Scientist: The target is a ComEA family DNA-binding protein from Shewanella.

Target sequence: MKATLLGCLIAATLAIGSAHGAEKVEPVTVNAPVQAQAVNINTATVEQLSQLKGIGENKAMAIIEYRNTYGKFTDINQLSEVKGIGPKLLEDNHANITL

Starting minibinder sequence: SEAARAIAEFKAILREMYERKRAGELSPEVTKALSQRGNELIALVRSSRLKQVMRRAIRRVVEAPEEELEEVYEEAMREVEEEAAAAQ

Modelled complex:
């Protein structure tokens, strides 16, 4: 089998455990710091949530714990109910969050 | 009105959470289901201040220790009612 699995490479790379068939390169949108791409707080991982300004692993885990307890977010302002996330932090990130 | 009906149904959700918790019947699954429904009703409300009060009411009831539960529930419900009246 030659590397003609190039067409299958995209699909097969997804099957081989590459997270998107990306070139194993971290999404480079990090250098357009969350201003170019919003984070979906209902589906985001700890790593994706940690990209938000002022939100590290502890706060990211708190967000996930909140949605596991109370269900999915229906309003971005619901984040202010998460421990460690106050109105200022929410305001600083509001433009970079989506549902 | 749609907002008035949403607020009335939200108060019923909050009361059910309280009653189940008082009876020892507020499981994690029931908490999630009632909270999800409560937050859907909050989304139908326009006042940001009322939304904030309603969200906090859910959290306060869920987190209240047993010995404080009735007082927390009564205060949370009163705050919802007062803010709903102010939003009218």
């Amino acid at each position: 089998m030659k590397a003609t699995l190039l067409g299958c490479l995209i699909a097969a790379t997804l099957a081989i455990g590459s997270a998107h068939g990306a070139e194993k390169v971290e999404p480079v949108t990090v250098n357009a710091p969350v201003q170019a791409q919003a984070v979906n707080i209902n589906t985001a991982t700890v790593e994706q949530l940690s990209q938000l300004k002022g939100i590290g692993e502890n706060k990211a885990m708190a967000i996930i714990e909140y949605r596991n307890t109370y269900g999915k977010f229906t309003d971005i302002n619901q984040l202010s109910e998460v421990k460690g996330i106050g109105p200022k932090l929410l305001e600083d990130n509001h433009a970079n969050i989506t549902l | 009105s749609e907002a008035a009906r949403a607020i009335a149904e939200f108060k019923a959700i909050l009361r059910e959470m309280y009653e189940r918790k008082r009876a020892g019947e507020l499981s994690p699954e029931v908490t999630k289901a009632l909270s999800q429904r409560g937050n859907e009703l909050i989304a139908l409300v326009r006042s940001s201040r009322l939304k904030q009060v309603m969200r906090r009411a859910i959290r306060r009831v869920v987190e209240a220790p047993e010995e404080e539960l009735e007082e927390v529930y009564e205060e949370a419900m009163r705050e919802v009612e007062e803010e709903a009246a102010a939003a009218q």

None of these binders has been made or tested, so every structure and binding effect here is a prediction.

What does R20->K, in the binder's first helix, do?

Colleague: Predicted binding is essentially unchanged. Neither arginine nor lysine makes a lasting contact with the target here, and the positive charge is preserved. The starting design remains the parent sequence, the best so far, on which the next variant is built.

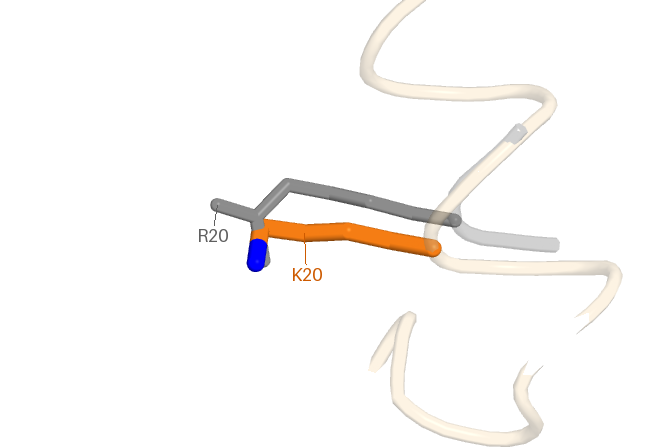
Close-up of R20->K, with the old side chain gray and the new one orange; target residues, blue in close-ups, are too distant to appear. Here and below, any dashes link polar atoms that lie close in one sampled model; only those that persist from model to model count as bonds in the text.

Scientist: And K51->E, in the third helix?

Colleague: That variant ranks far worse. The binder's K51 forms a salt bridge with target D75, whereas with glutamate there is no reliable placement on the target. Turning an attraction into a repulsion between two acids is the likely cause. K51 stays.

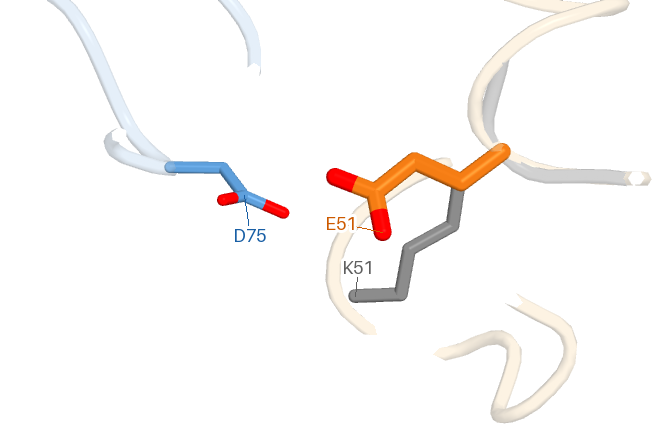
K51->E beside target D75, with the variant laid onto the parent's pose.

Scientist: What about F10->Y + V30->A, in the first and second helices?

Colleague: Predicted binding is improved, and both changes enter the parent sequence. One adds a hydroxyl to an aromatic ring and the other trims a hydrophobic side chain. Neither position steadily touches the target before or after, so the contacts don't explain the gain, and neither change can be credited alone.

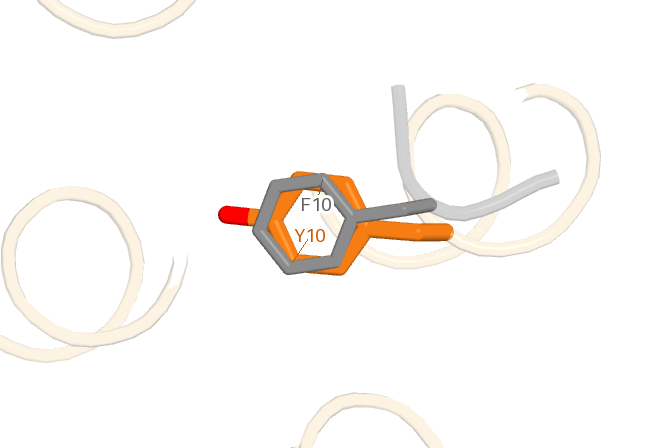
F10->Y, with no target residue near enough to draw.

Scientist: How does S35->F + A43->G, both in the second helix, fare?

Colleague: It is expected to be a much weaker binder and is set aside. In the parent sequence, S35 rests against target Y70, while A43 has no steady partner. The variant has no dependable bound arrangement. Phenylalanine may crowd the tyrosine, and glycine may loosen the helix, but this pair cannot separate those effects.

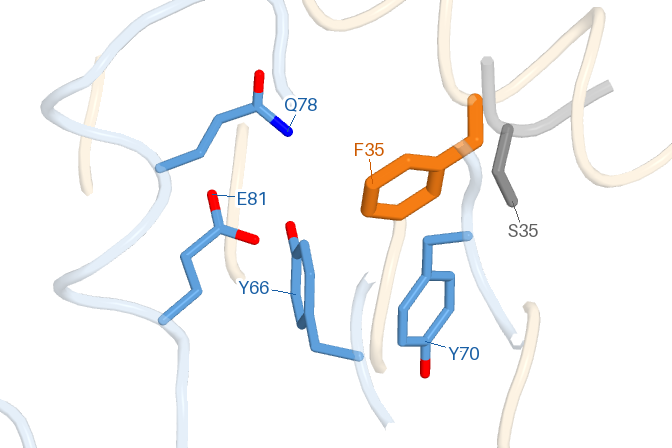
S35->F with target Y66, Y70, Q78 and E81.

Scientist: What happens with S48->E, in the third helix?

Colleague: The modelled interface improves. Serine has no stable contact, but the longer glutamate reaches target N77, lying against it and forming a hydrogen bond. It also comes near the negative charge of target D75, a cost that the new contact apparently outweighs. E48 joins the parent sequence.

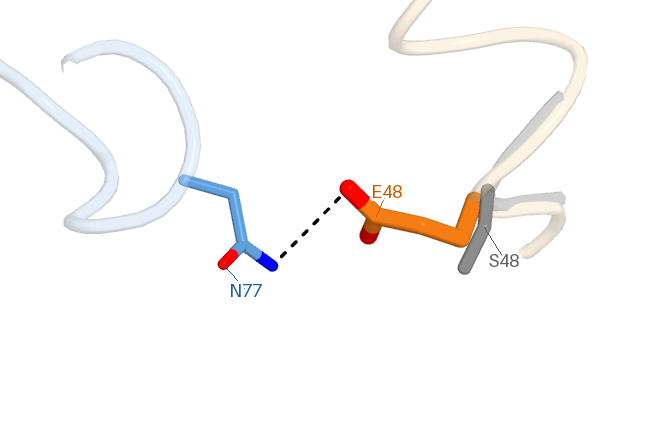
S48->E beside target N77.

Scientist: And S35->I?

Colleague: Predicted binding is sharply reduced. The small serine fits against target Y70, but with isoleucine the binder finds no convincing position. A bulky, branched side chain probably lacks room where the helix meets that ring, which would also fit the earlier phenylalanine variant. S35 is retained.

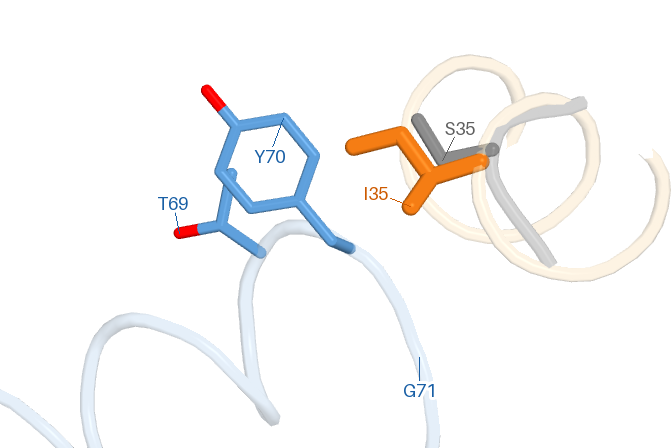
S35->I laid onto the parent's pose, with target T69, Y70 and G71.

Scientist: What comes of K51->L + R59->Q, both in the third helix?

Colleague: The pair is predicted to impair binding severely and is dropped. Binder K51 pairs with target D75, while binder R59 pairs with target E81 and leans on target Y70. Neutral replacements can make neither salt bridge, which may be why the variant cannot be placed with confidence. Each change's share is unknown.

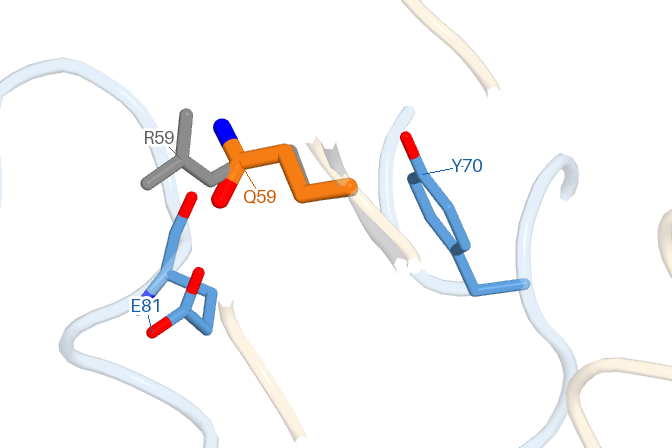
R59->Q with target Y70 and E81, shown in the parent's pose.

Scientist: How about A43->E + R56->E, in the second and third helices?

Colleague: It ranks far below the parent sequence, which stands. Binder A43 only grazes target T74, and binder R56 only grazes target E81, yet the variant has no well-defined docking. Such light contacts explain little. More plausibly, the added negative charge is unwelcome near a target patch containing D75 and E81.

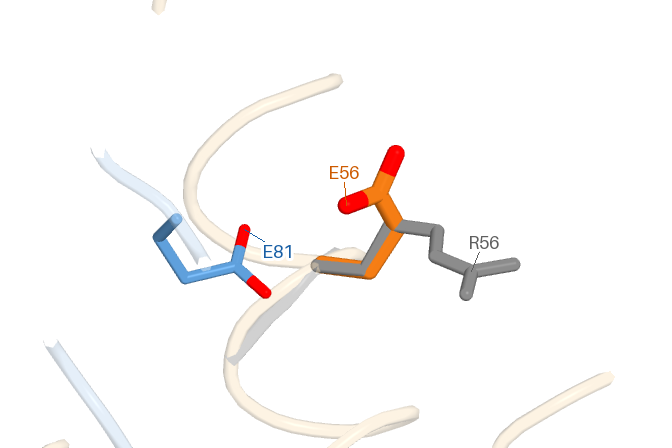
R56->E near target E81, with the variant overlaid on the parent's pose.

Scientist: What does R55->K do in the third helix?

Colleague: The modelled interface deteriorates badly. Binder R55 makes a salt bridge with target D75 and lies across target N77, Q78 and E81. Lysine keeps the charge but yields no trustworthy complex. Charge alone seems insufficient, and arginine's broad, flat end may supply packing that lysine cannot. The change is not kept.

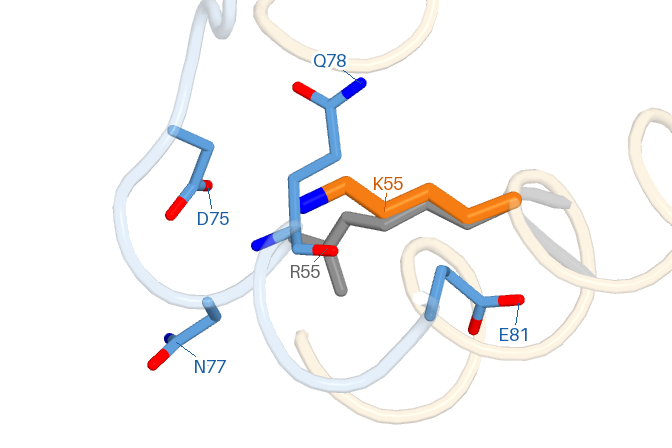
R55->K in the parent's pose, among target D75, N77, Q78 and E81.

Scientist: And N39->V, in the second helix?

Colleague: A much weaker binder is expected, so N39 stays. This asparagine is linked to target T74 by a hydrogen bond involving the backbone, and with valine the binder's placement becomes uncertain. Valine's side chain cannot hydrogen bond and branches close to the helix, so it may disturb that close polar fit.

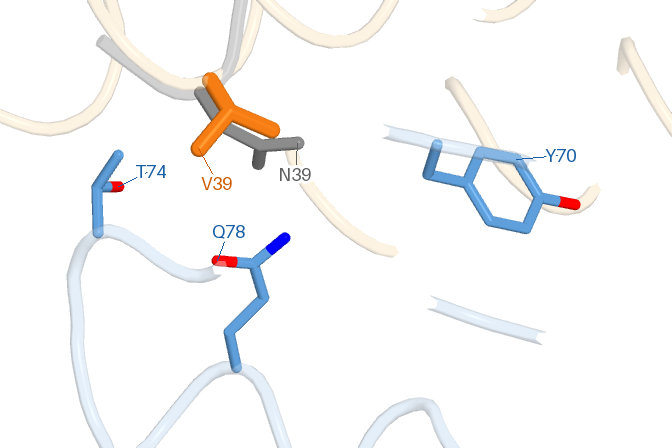
N39->V with target Y70, T74 and Q78.

Scientist: How does R55->L compare with the parent sequence?

Colleague: It ranks far worse and is discarded. Leucine still touches target Q78 and E81, but loses the salt bridge to D75 and the contact with N77. Elsewhere, binder E48 no longer rests on target N77, nor binder R59 on target Y70. Leucine seems to cover too little of this patch to keep its neighbours seated.

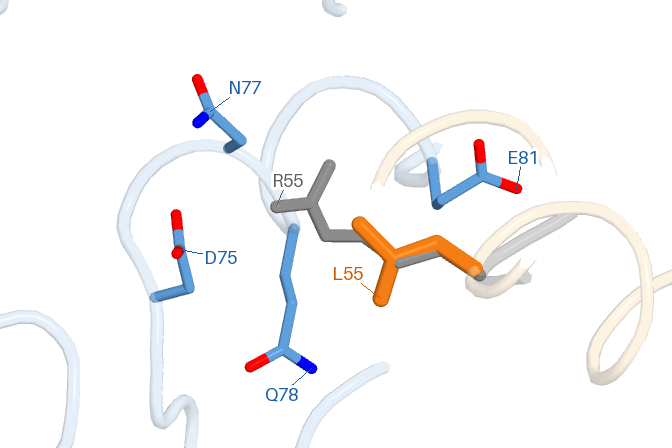
R55->L with target D75, N77, Q78 and E81.

Scientist: What about R55->K + R56->I?

Colleague: Predicted binding is greatly reduced, and neither change is carried forward. The parent sequence has R55 spanning the target from D75 to E81 and R56 brushing E81, while the variant has no credible binding mode. Lysine at 55 already does comparable harm alone, so we learn little about isoleucine except that it offers no rescue.

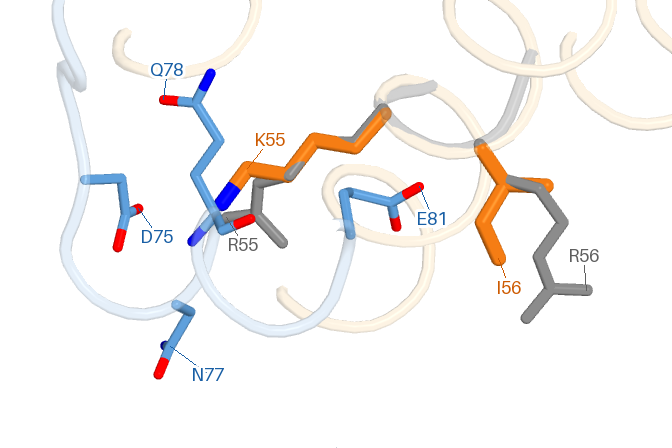
R55->K + R56->I laid onto the parent's pose, with target D75, N77, Q78 and E81.

Scientist: And N39->G + R55->A?

Colleague: This variant also ranks far worse, leaving the parent sequence as it is. Binder N39 hydrogen bonds with target T74 and binder R55 bridges to target D75; with both shortened, it is unclear where the binder sits. Alanine presumably gives up most of arginine's contact surface, and glycine may weaken the second helix, though their effects are not isolated.

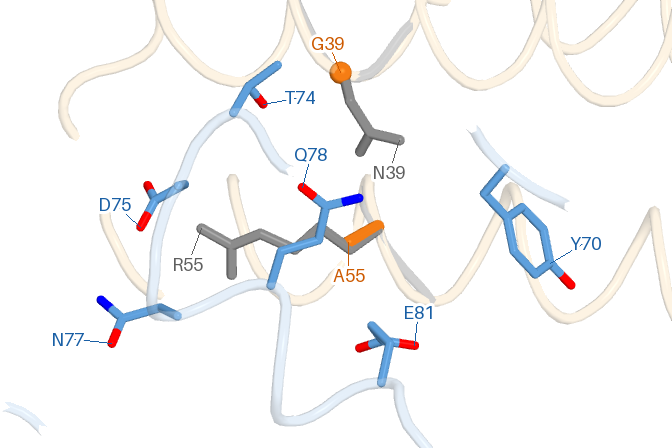
N39->G + R55->A in the parent's pose, with target Y70, T74, D75, N77, Q78 and E81.

Scientist: What is the effect of K32->E, in the second helix?

Colleague: It is predicted to impair binding heavily. Binder K32 lies against target N68, T69 and G71, where a helix gives way to a loop, and the glutamate variant has no secure placement. No salt bridge is lost, but the exposed carbonyls at a helix's end generally favor positive over negative charge, which may matter here. K32 remains.

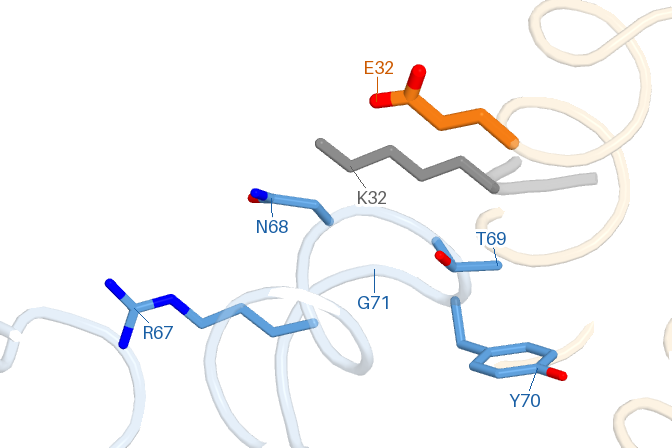
K32->E with target R67, N68, T69, Y70 and G71.

Scientist: How does A43->L turn out?

Colleague: Predicted binding is about the same. Alanine just skims target T74, whereas leucine settles against both T74 and D75. Meanwhile binder E48 loses its packing against target N77, so the gain and loss may cancel. The parent sequence keeps A43.

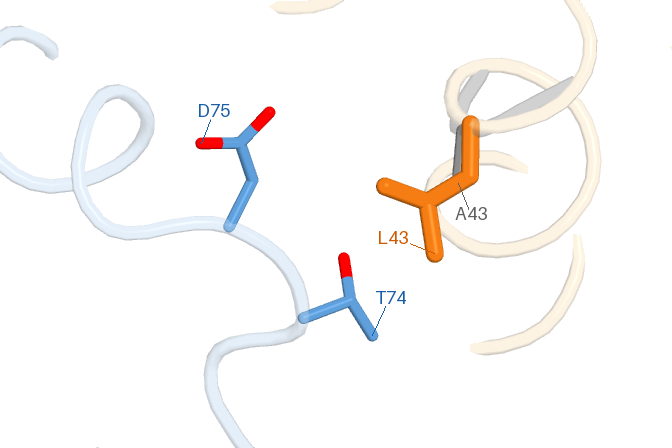
A43->L with target T74 and D75, the parent binder laid onto the variant's pose.

Scientist: And R55->W?

Colleague: This variant is expected to be a stronger binder and becomes the parent sequence. Tryptophan gives up the salt bridge but lies against target D75, N77, Q78 and E81. Binder N39 also gains packing against target T74 and a hydrogen bond to target Q78. Taken with lysine and leucine, this suggests that a large, flat side chain spanning the patch matters more than charge or hydrophobicity alone.

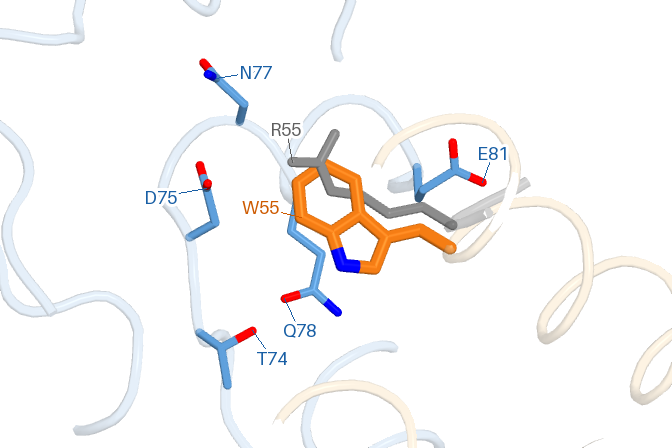
R55->W with target T74, D75, N77, Q78 and E81.

Scientist: What does R59->F do?

Colleague: The modelled interface deteriorates severely, so R59 stays. That arginine both rests on target Y70 and forms a salt bridge with target E81, and the variant has no reliable bound structure. Phenylalanine could in principle pack against tyrosine, but it cannot pair with the acid, so charge probably matters at this position.

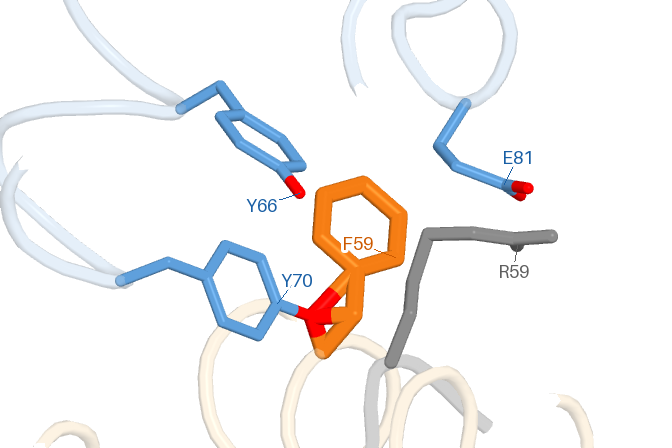
R59->F with target Y66, Y70 and E81.

Scientist: And Q36->E, in the second helix?

Colleague: It ranks far worse and is not adopted. Binder Q36 shares a backbone-to-backbone hydrogen bond with target Y70 and also bonds to the backbone of target K72. With glutamate, the docking is unresolved. The shape is similar, but glutamate lacks the amide's hydrogen bond donor, and may instead point a negative charge at a backbone carbonyl.

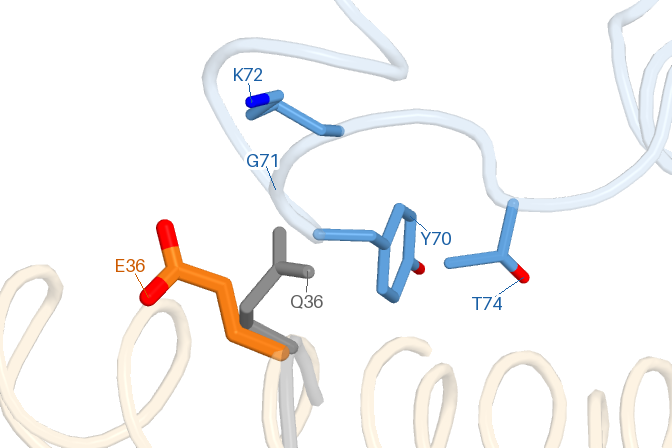
Q36->E laid onto the parent's pose, with target Y70, G71, K72 and T74.

Scientist: Which design is best overall?

Colleague: The one carrying F10->Y + V30->A + S48->E + R55->W. It ranks far better than the starting design, and its interface is predicted with confidence.

Final sequence: SEAARAIAEYKAILREMYERKRAGELSPEATKALSQRGNELIALVRSERLKQVMWRAIRRVVEAPEEELEEVYEEAMREVEEEAAAAQ

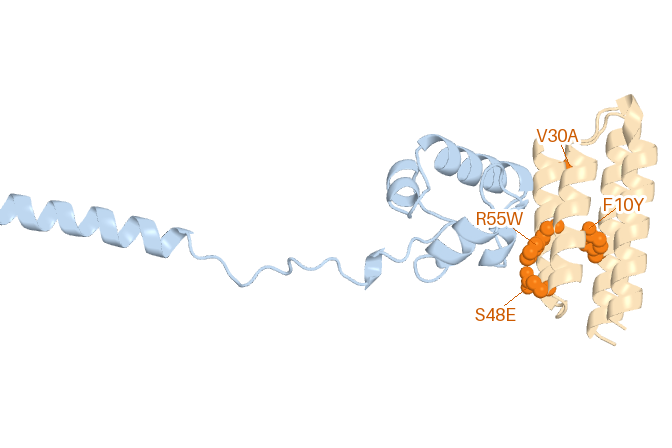
The whole final complex, with the target pale blue, the binder pale orange and side chains that differ from the start as orange spheres.

Scientist: So what does this target want from a binder?

Colleague: The predictions favor two helices covering the target's surface from N68 to E81. On the binder's second helix, they favor lysine at 32 against the end of the target helix, a small residue at 35 beside target Y70, and hydrogen-bonding amides at 36 and 39 along the target loop.

On the third helix, they favor glutamate at 48 reaching target N77, positive charges at 51 and 59 for target D75 and E81, and a broad, flat side chain at 55, with tryptophan the best of those tried. Binder I58 and V62 add hydrophobic packing against target Y70, though no variant probes them. Away from the interface, binder Y10 and A30 are supported only as a pair.

The predictions argue against bulk at binder position 35, valine at 39, a narrower or shorter side chain at 55, and removing the charge at 59. They also disfavor glutamate at 32, 36 or 51, or at 43 and 56 together. Among the added acids, only E48, which finds a hydrogen bond partner, is predicted to help.